Q: What is the target?

A: A winged helix-turn-helix domain from a Microbacterium protein. The site spans a helical face and the loops and strands beside it.

Q: The target sequence is: MPVYAVPSLSPEVERAINVLGANAARLAVLGFIARHPGSLVSEIAEGTGLAVGTVKIHVSALTALEVLDPDPAVSVPYADRRGRHTRYTARVDALTAHYRDLGKLLGLTK

The starting antibody Fv is: VH: QVQLVQSGAEVKKPGASVKVSCKASGYTFTVYLSQWVRQAPGQGLEWMGEINFFDGETEYTENFKDRVTMTRDTSTSTVYMELSSLRSEDTAVYYCARNYFSDSDPVYFDVWGQGTLVTVSS VL: DIQMTQSPSSLSASVGDRVTITCGASENIKNALNWYQQKPGKAPKLLIYGADNLEDGVPSRFSGSGSGTDFTLTISSLQPEDFATYYCQNYWGAHYTFGQGTKVEIK

Structure prediction before any mutation:
């Protein structure tokens, strides 16, 4: 596999790429949730055509990147969450901030 | 360099419970899914369920949902699998494993613990 | 749950033989299938991910093919270290079910 040089970008831009630009599957998952607040993993998988396992990886990553709000919240005791399916809603404020950071890099929102 | 180290072998009587630990070492991160797979002597691999280390969310197969509890301790990078109401057919090697976690790769189990033999006998 | 059915359950082969193992899914799983190798007393090792992608460090004599419901693992020229049990696994559904395994033994 060829090794490509990775440019040095600001932490803000790298985070925005991780949310919005990292890969098509993650963006598809995020876009579906943004259009369908409170979606279950099963609903996201059906709507995106992605494997359930793939959706699980991406919703976990997006939650850790603080661009999704899970219900129940991460702070809910784990015993109280047994048997409940988490629903995800996109954080529009966080997404807007990431989009703006990419726009600054491209000279679009000076 | 990442290793999963499981607790030692256990011998239990029918009706008891067992709690197997799986400690991650080599580096620390909070976003991964931990898997539990068992293998009875001479048998194939059976996926039992998973726990999300970040938020503690679990998914169990129907066969185990009434008897298994998975938990995690973020301060020690350790996950636990507890199986209750043990029967002789629960005699197996229990493995923990970790999902490969990257932006675009498919889901697969890239790091496995060494396995924990649980023997259930009267 | 998605049922994964492997065939054959065991086979005997000689070093140098071409070996094929099949895995059938109870529903369309597209390419969401992995192949693992397991030797006695050891944890399984990933060989193929996403039906046909060779894991780094796995010899090129291993290959995967198929999509939908029918998948194949091929070993083009069997080597002494390839005598093991092979498992397919789906990740399409919520539960990552394995096939029952195929044991490859020395003839």
């Amino acid at each position: 596999m060829p090794v490509y040089a990775v440019p040095s970008l600001s932490p803000e831009v790298e985070r925005a790429i991780n949310v919005l630009g990292a890969n098509a599957a993650r963006l598809a998952v995020l876009g579906f949730i943004a259009r369908h607040p409170g979606s279950l993993v099963s609903e996201i998988a059906e709507g995106t055509g992605l494997a359930v396992g793939t959706v699980k990886i991406h919703v976990s990553a997006l939650t850790a990147l603080e661009v999704l709000d899970p219900d129940p919240a991460v702070s809910v005791p784990y015993a109280d969450r047994r048997g409940r399916h988490t629903r995800y809603t996109a954080r529009v404020d966080a997404l807007t901030a990431h989009y703006r950071d990419l726009g600054k890099l491209l000279g679009l929102t000076k | 360099q990442v290793q999963l180290v499981q607790s030692g072998a256990e011998v239990k009587k029918p009706g008891a419970s067992v709690k197997v630990s799986c400690k991650a070492s080599g580096y620390t991160f909070t976003v991964y899914l931990s898997q539990w797979v068992r293998q009875a002597p001479g048998q194939g691999l059976e996926w039992m369920g998973e726990i999300n280390f970040f938020d503690g969310e679990t998914e169990y197969t129907e066969n185990f949902k009434d008897r298994v509890t998975m938990t995690r301790d973020t301060s020690t990078s350790t996950v636990y699998m507890e199986l209750s109401s043990l029967r002789s057919e629960d005699t197996a090697v229990y493995y923990c494993a970790r999902n490969y976690f990257s932006d675009s790769d498919p889901v697969y189990f890239d790091v496995w613990g060494q396995g924990t033999l649980v023997t259930v006998s009267s | 749950d998605i049922q994964m059915t492997q065939s054959p359950s065991s086979l005997s082969a000689s070093v140098g033989d071409r070996v094929t193992i099949t895995c059938g899914a109870s529903e369309n799983i597209k390419n969401a299938l992995n192949w693992y190798q397991q030797k006695p007393g050891k944890a399984p090792k990933l060989l193929i991910y996403g039906a046909d992608n060779l894991e780094d460090g796995v010899p090129s004599r291993f290959s995967g093919s198929g999509s939908g419901t029918d998948f194949t693992l091929t070993i083009s020229s069997l080597q002494p270290e390839d005598f093991a049990t092979y498992y397919c696994q789906n990740y399409w559904g919520a539960h990552y079910t394995f096939g029952q395994g195929t044991k490859v033994e020395i003839k």

How should the results be read?

A: Structures and binding effects alike are model predictions, with nothing measured. Numbering runs sequentially along each chain, and residues not marked heavy or light are the target's. Each variant is compared with the parent sequence, the best design so far.

Q: What does heavy E57P, in CDR-H2, do?

A: Computed binding goes down. The glutamate forms a salt bridge with R81 and a hydrogen bond to T86. Proline's side chain can make neither, which may explain the loss, though the variant has no reliable pose.

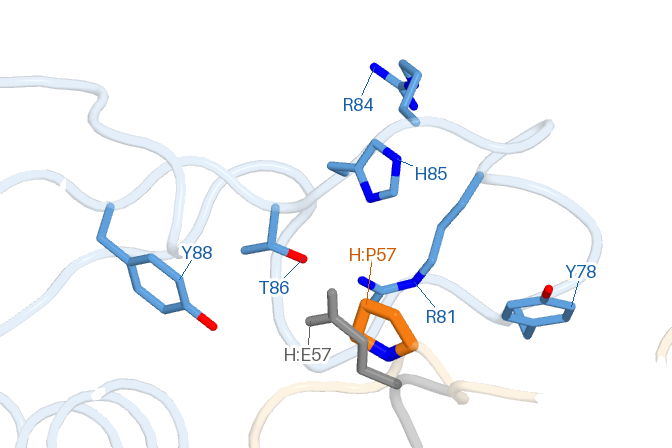
Heavy E57P near R81 and T86, with the old side chain gray, the new one orange and target residues blue. Each close-up shows one of several predicted models, with close polar atoms joined by dashes; the text follows the consensus of the predictions, so the two can differ.

Q: What about heavy D55N in CDR-H2 with light G93F in CDR-L3?

A: The predicted loss is large. Heavy D55 rests against V74, while light G93 grazes V52 and G53. Phenylalanine might crowd that spot, but the placement is uncertain and neither swap is isolated.

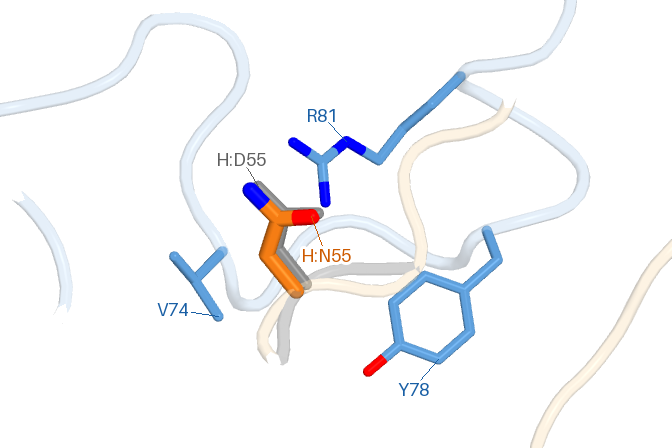
Heavy D55N in an overlay, near V74, Y78 and R81.

Q: And light W92F with light Y96D, both in CDR-L3?

A: Computed binding is about level. The smaller ring at light 92 gives up G49 and L50 but keeps A51 and the backbone hydrogen bond with V52. Light 96 loses its contact with G53, so some packing here appears dispensable.

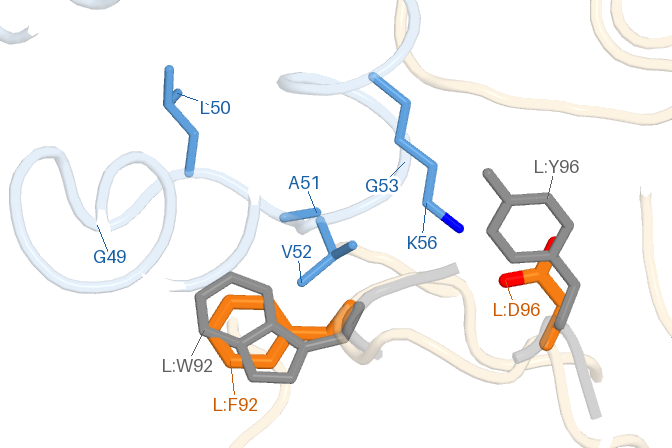
Light W92F and light Y96D near A51, V52 and G53.

Q: How does heavy D55P fare with light K30R, in CDR-L1?

A: Predicted binding hardly moves. Proline keeps V74, adds P70, R81 and T86, and hydrogen-bonds to R81 through its backbone. Arginine drops the lysine's bond to the G49 backbone, and heavy N52 loses its bond to S60. These effects may cancel.

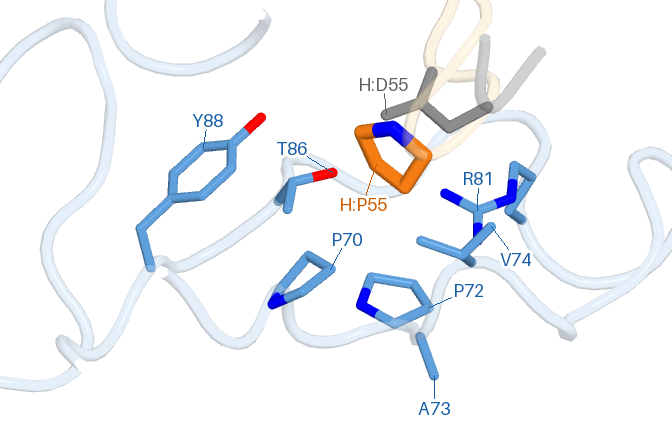
Heavy D55P near P70, V74, R81 and T86.

Q: What of light G93S alone?

A: There is no real predicted change. Serine, like glycine, only brushes V52 and G53, so a small side chain seems tolerated.

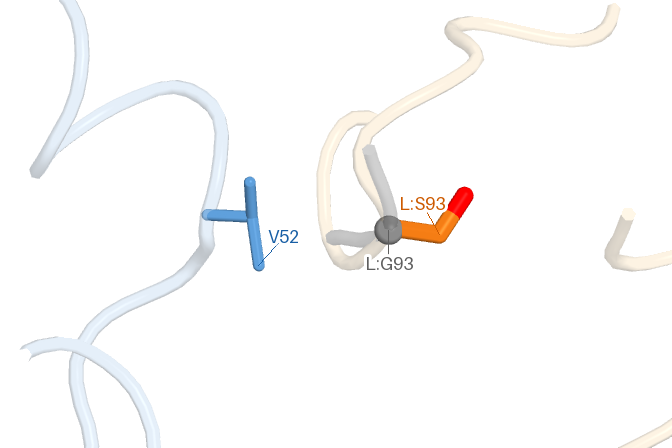
Light G93S beside V52.

Q: And heavy D55S with light G93T?

A: That is a predicted loss, with no dependable pose to compare against the parent's V74 packing and faint V52 and G53 contacts. Branched threonine may suit a glycine site poorly, but either swap could be responsible.

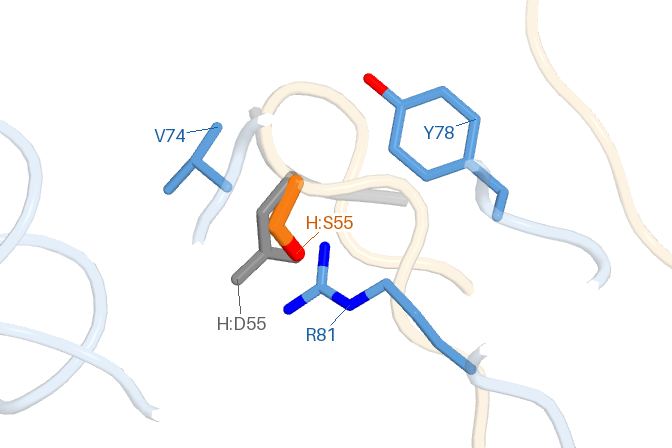
Heavy D55S in an overlay, near V74, Y78 and R81.

Q: What happens with heavy G56F in CDR-H2 and heavy S102V in CDR-H3?

A: Computed binding goes down. In the parent, the glycine just reaches Y78 and the serine makes no lasting contact. The variant cannot be placed with confidence, so contacts leave the loss unexplained.

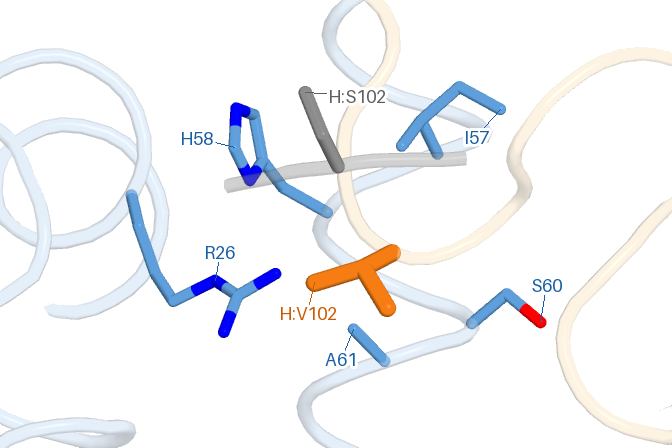
Heavy S102V in an overlay, near R26, I57 and H58.

Q: How about heavy D55T with heavy D103L, in CDR-H3?

A: Computed binding holds steady. Threonine trades packing on V74 for glancing contact with V74 and R81. Leucine cannot keep heavy D103's salt bridge with R26, but its backbone still bonds to N23.

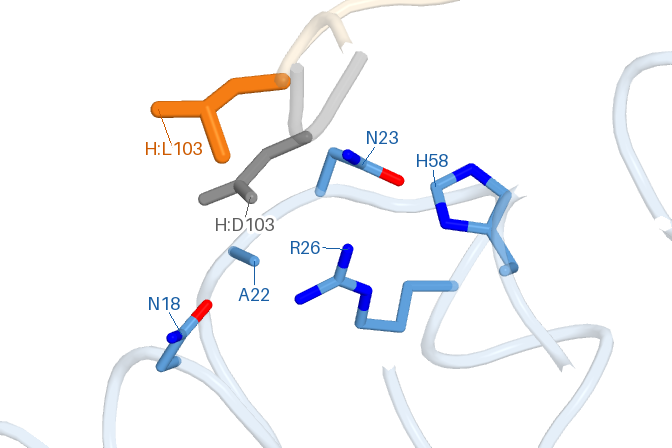
Heavy D103L near N23 and R26.

Q: What do heavy F54L in CDR-H2 and light W92L do?

A: They bring a predicted loss. Heavy F54 lies against A64 and V74, and light W92 covers G49, L50 and A51. Leucines may cover these patches less well than flat rings, but the new pose is unreliable and the effects cannot be separated.

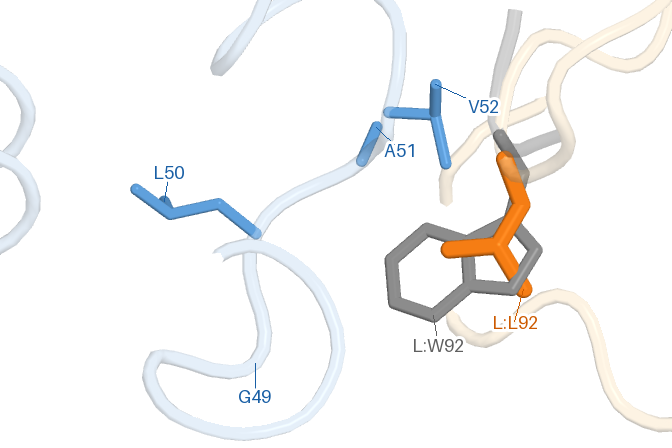
Light W92L near G49, L50, A51 and V52.

Q: And heavy D103G alone?

A: Predicted binding is essentially unchanged. The R26 salt bridge goes, while the backbone bond to N23 survives. In this parent, the charge apparently adds little.

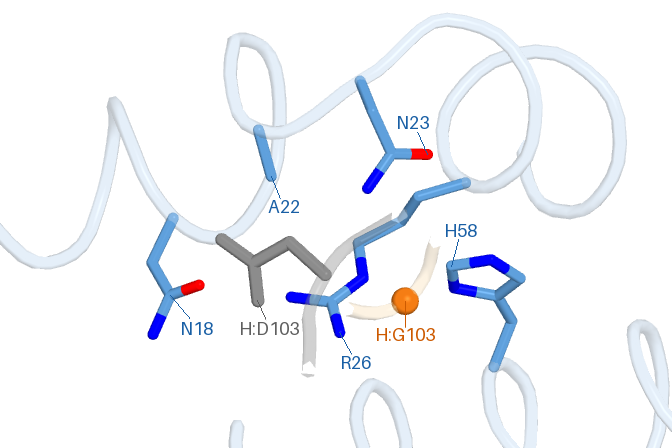
Heavy D103G near N23 and R26.

Q: What about heavy F101V in CDR-H3 with light Y91T in CDR-L3?

A: The predicted gain is large, and this becomes the parent sequence. Valine packs on T54 and I57, where phenylalanine meets I57 and A61. Threonine only skims A51, giving up the tyrosine's packing there and its backbone bond with G53. Heavy D103 now hydrogen-bonds to the A24 and A25 backbone. Trimming two bulky rings may let the loops settle differently, though neither swap can take sole credit.

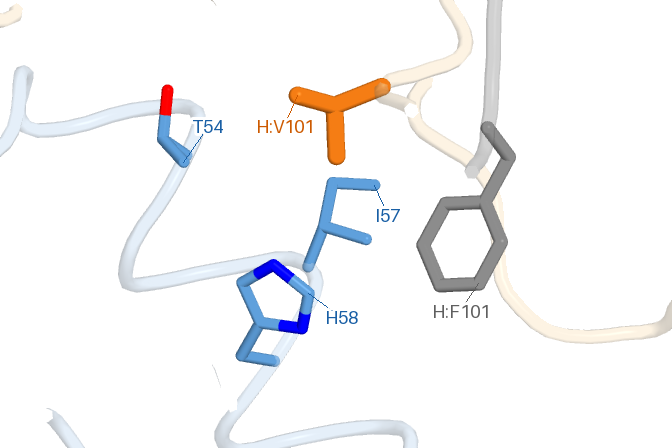
Heavy F101V in an overlay, near T54, I57 and H58.

Q: How does heavy E57D fare?

A: Computed binding goes down. In this parent the glutamate packs on Y78, whereas aspartate only grazes Y78, R81 and T86. The charge is the same, so the shorter reach is the likely cost.

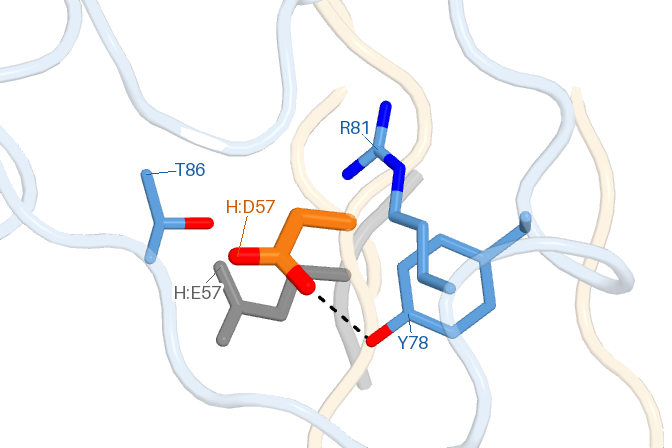
Heavy E57D near Y78, R81 and T86.

Q: And heavy D103Y with light T91D?

A: The pair gives a predicted loss. Tyrosine packs on A22 and N23 but forfeits hydrogen bonds to A24, A25 and H58. Light 91 stays marginal at A51, now carrying a charge. A carboxylate suits the backbone NH groups at a helix's start, so heavy D103 may matter more in this parent than before, though the light swap could contribute.

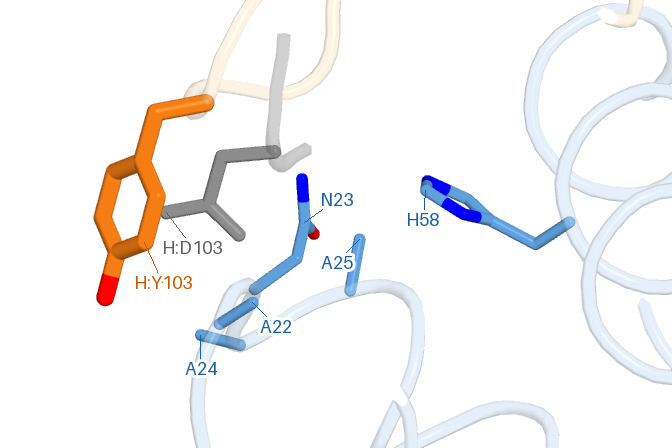
Heavy D103Y near A22, N23, A24 and A25.

Q: What comes of heavy V31I, in CDR-H1, with heavy G56L?

A: Computed binding goes up, and both swaps join the parent sequence. Heavy 31 leaves S60 and A61, which neighboring heavy Y32 takes over. Where glycine hardly meets Y78, leucine packs on V74, Y78 and R81. Filling that pocket plausibly helps, but neither swap is tested alone.

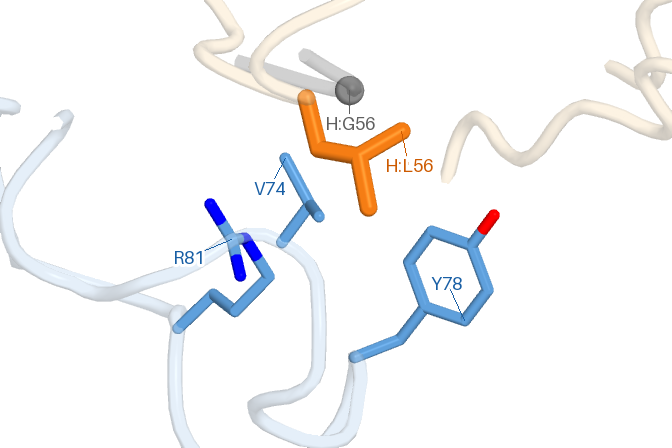
Heavy G56L in an overlay, near V74, Y78 and R81.

Q: What does heavy V107L, in CDR-H3, do?

A: It yields a predicted gain and is carried forward. Valine touches G53 and I57, leucine only G53. The longer side chain may fit better over the surface that glycine leaves open, but the contacts alone do not explain the gain.

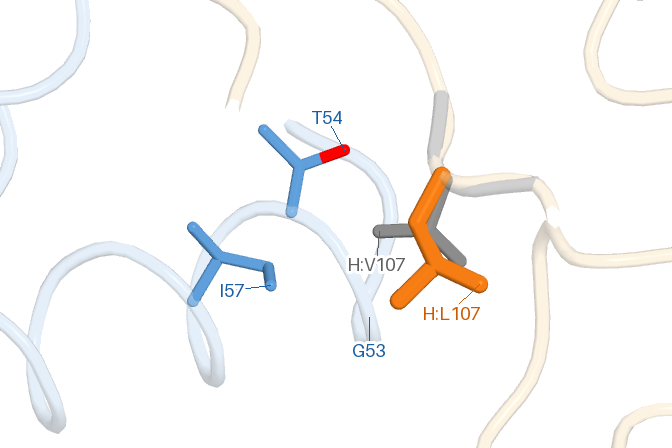
Heavy V107L near G53, T54 and I57.

Q: And heavy D105N, in the same loop?

A: Computed binding goes down. The aspartate's backbone hydrogen bond to T54 fades to a faint contact, and heavy Y32 loses S60 and A61. Since that bond comes from the backbone, the charge may act indirectly by holding the loop in position.

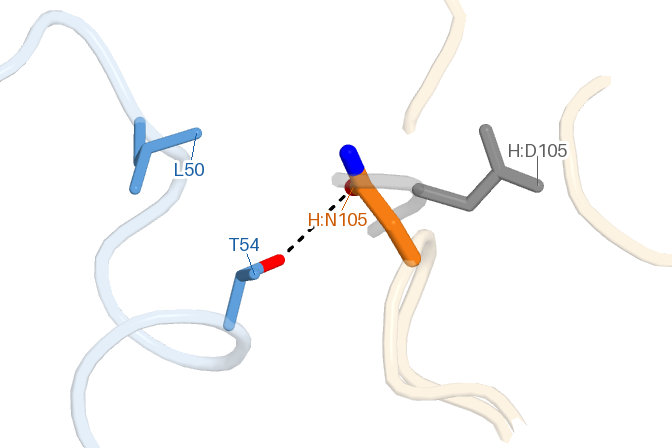
Heavy D105N near L50 and T54.

Q: Which design is best overall?

A: The one carrying heavy V31I, G56L, F101V and V107L with light Y91T. It shows a large predicted gain over the start and a confidently modelled interface.

Its sequence is: VH: QVQLVQSGAEVKKPGASVKVSCKASGYTFTIYLSQWVRQAPGQGLEWMGEINFFDLETEYTENFKDRVTMTRDTSTSTVYMELSSLRSEDTAVYYCARNYVSDSDPLYFDVWGQGTLVTVSS VL: DIQMTQSPSSLSASVGDRVTITCGASENIKNALNWYQQKPGKAPKLLIYGADNLEDGVPSRFSGSGSGTDFTLTISSLQPEDFATYYCQNTWGAHYTFGQGTKVEIK

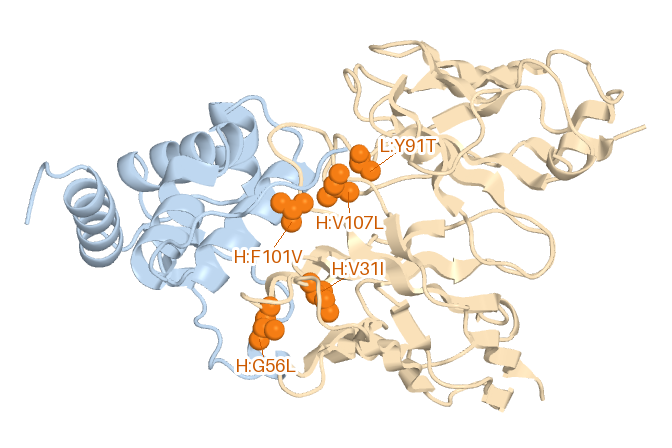
The final complex, with the target pale blue, the binder pale orange and side chains that differ from the start as orange spheres.

Q: What does this target want from a binder?

A: The predictions favor nonpolar side chains of moderate size: heavy V101 on I57 and heavy L107 on G53, alongside a small residue at light 91. Heavy L56 fills the pocket of V74, Y78 and R81. Rings cover the flanks, with heavy Y32 on I57, S60 and A61, heavy F54 on T63 and A64, and light W92 on L50 and A51.

Polar groups complete the modelled interface. Heavy E50 pairs with K56, heavy N52 bonds to S60, heavy E57 reaches H85 and T86, heavy D103 meets the A24 and A25 backbone, and heavy D105 bonds to T54. Heavy framework residues also touch Y78 and R82.

The predictions disfavor proline or aspartate at heavy 57 and asparagine at heavy 105. With less certainty, because the swaps come in pairs, they also argue against large aromatics at heavy 56 and 103, anything bigger than serine at light 93, and replacing both heavy F54 and light W92 with leucine.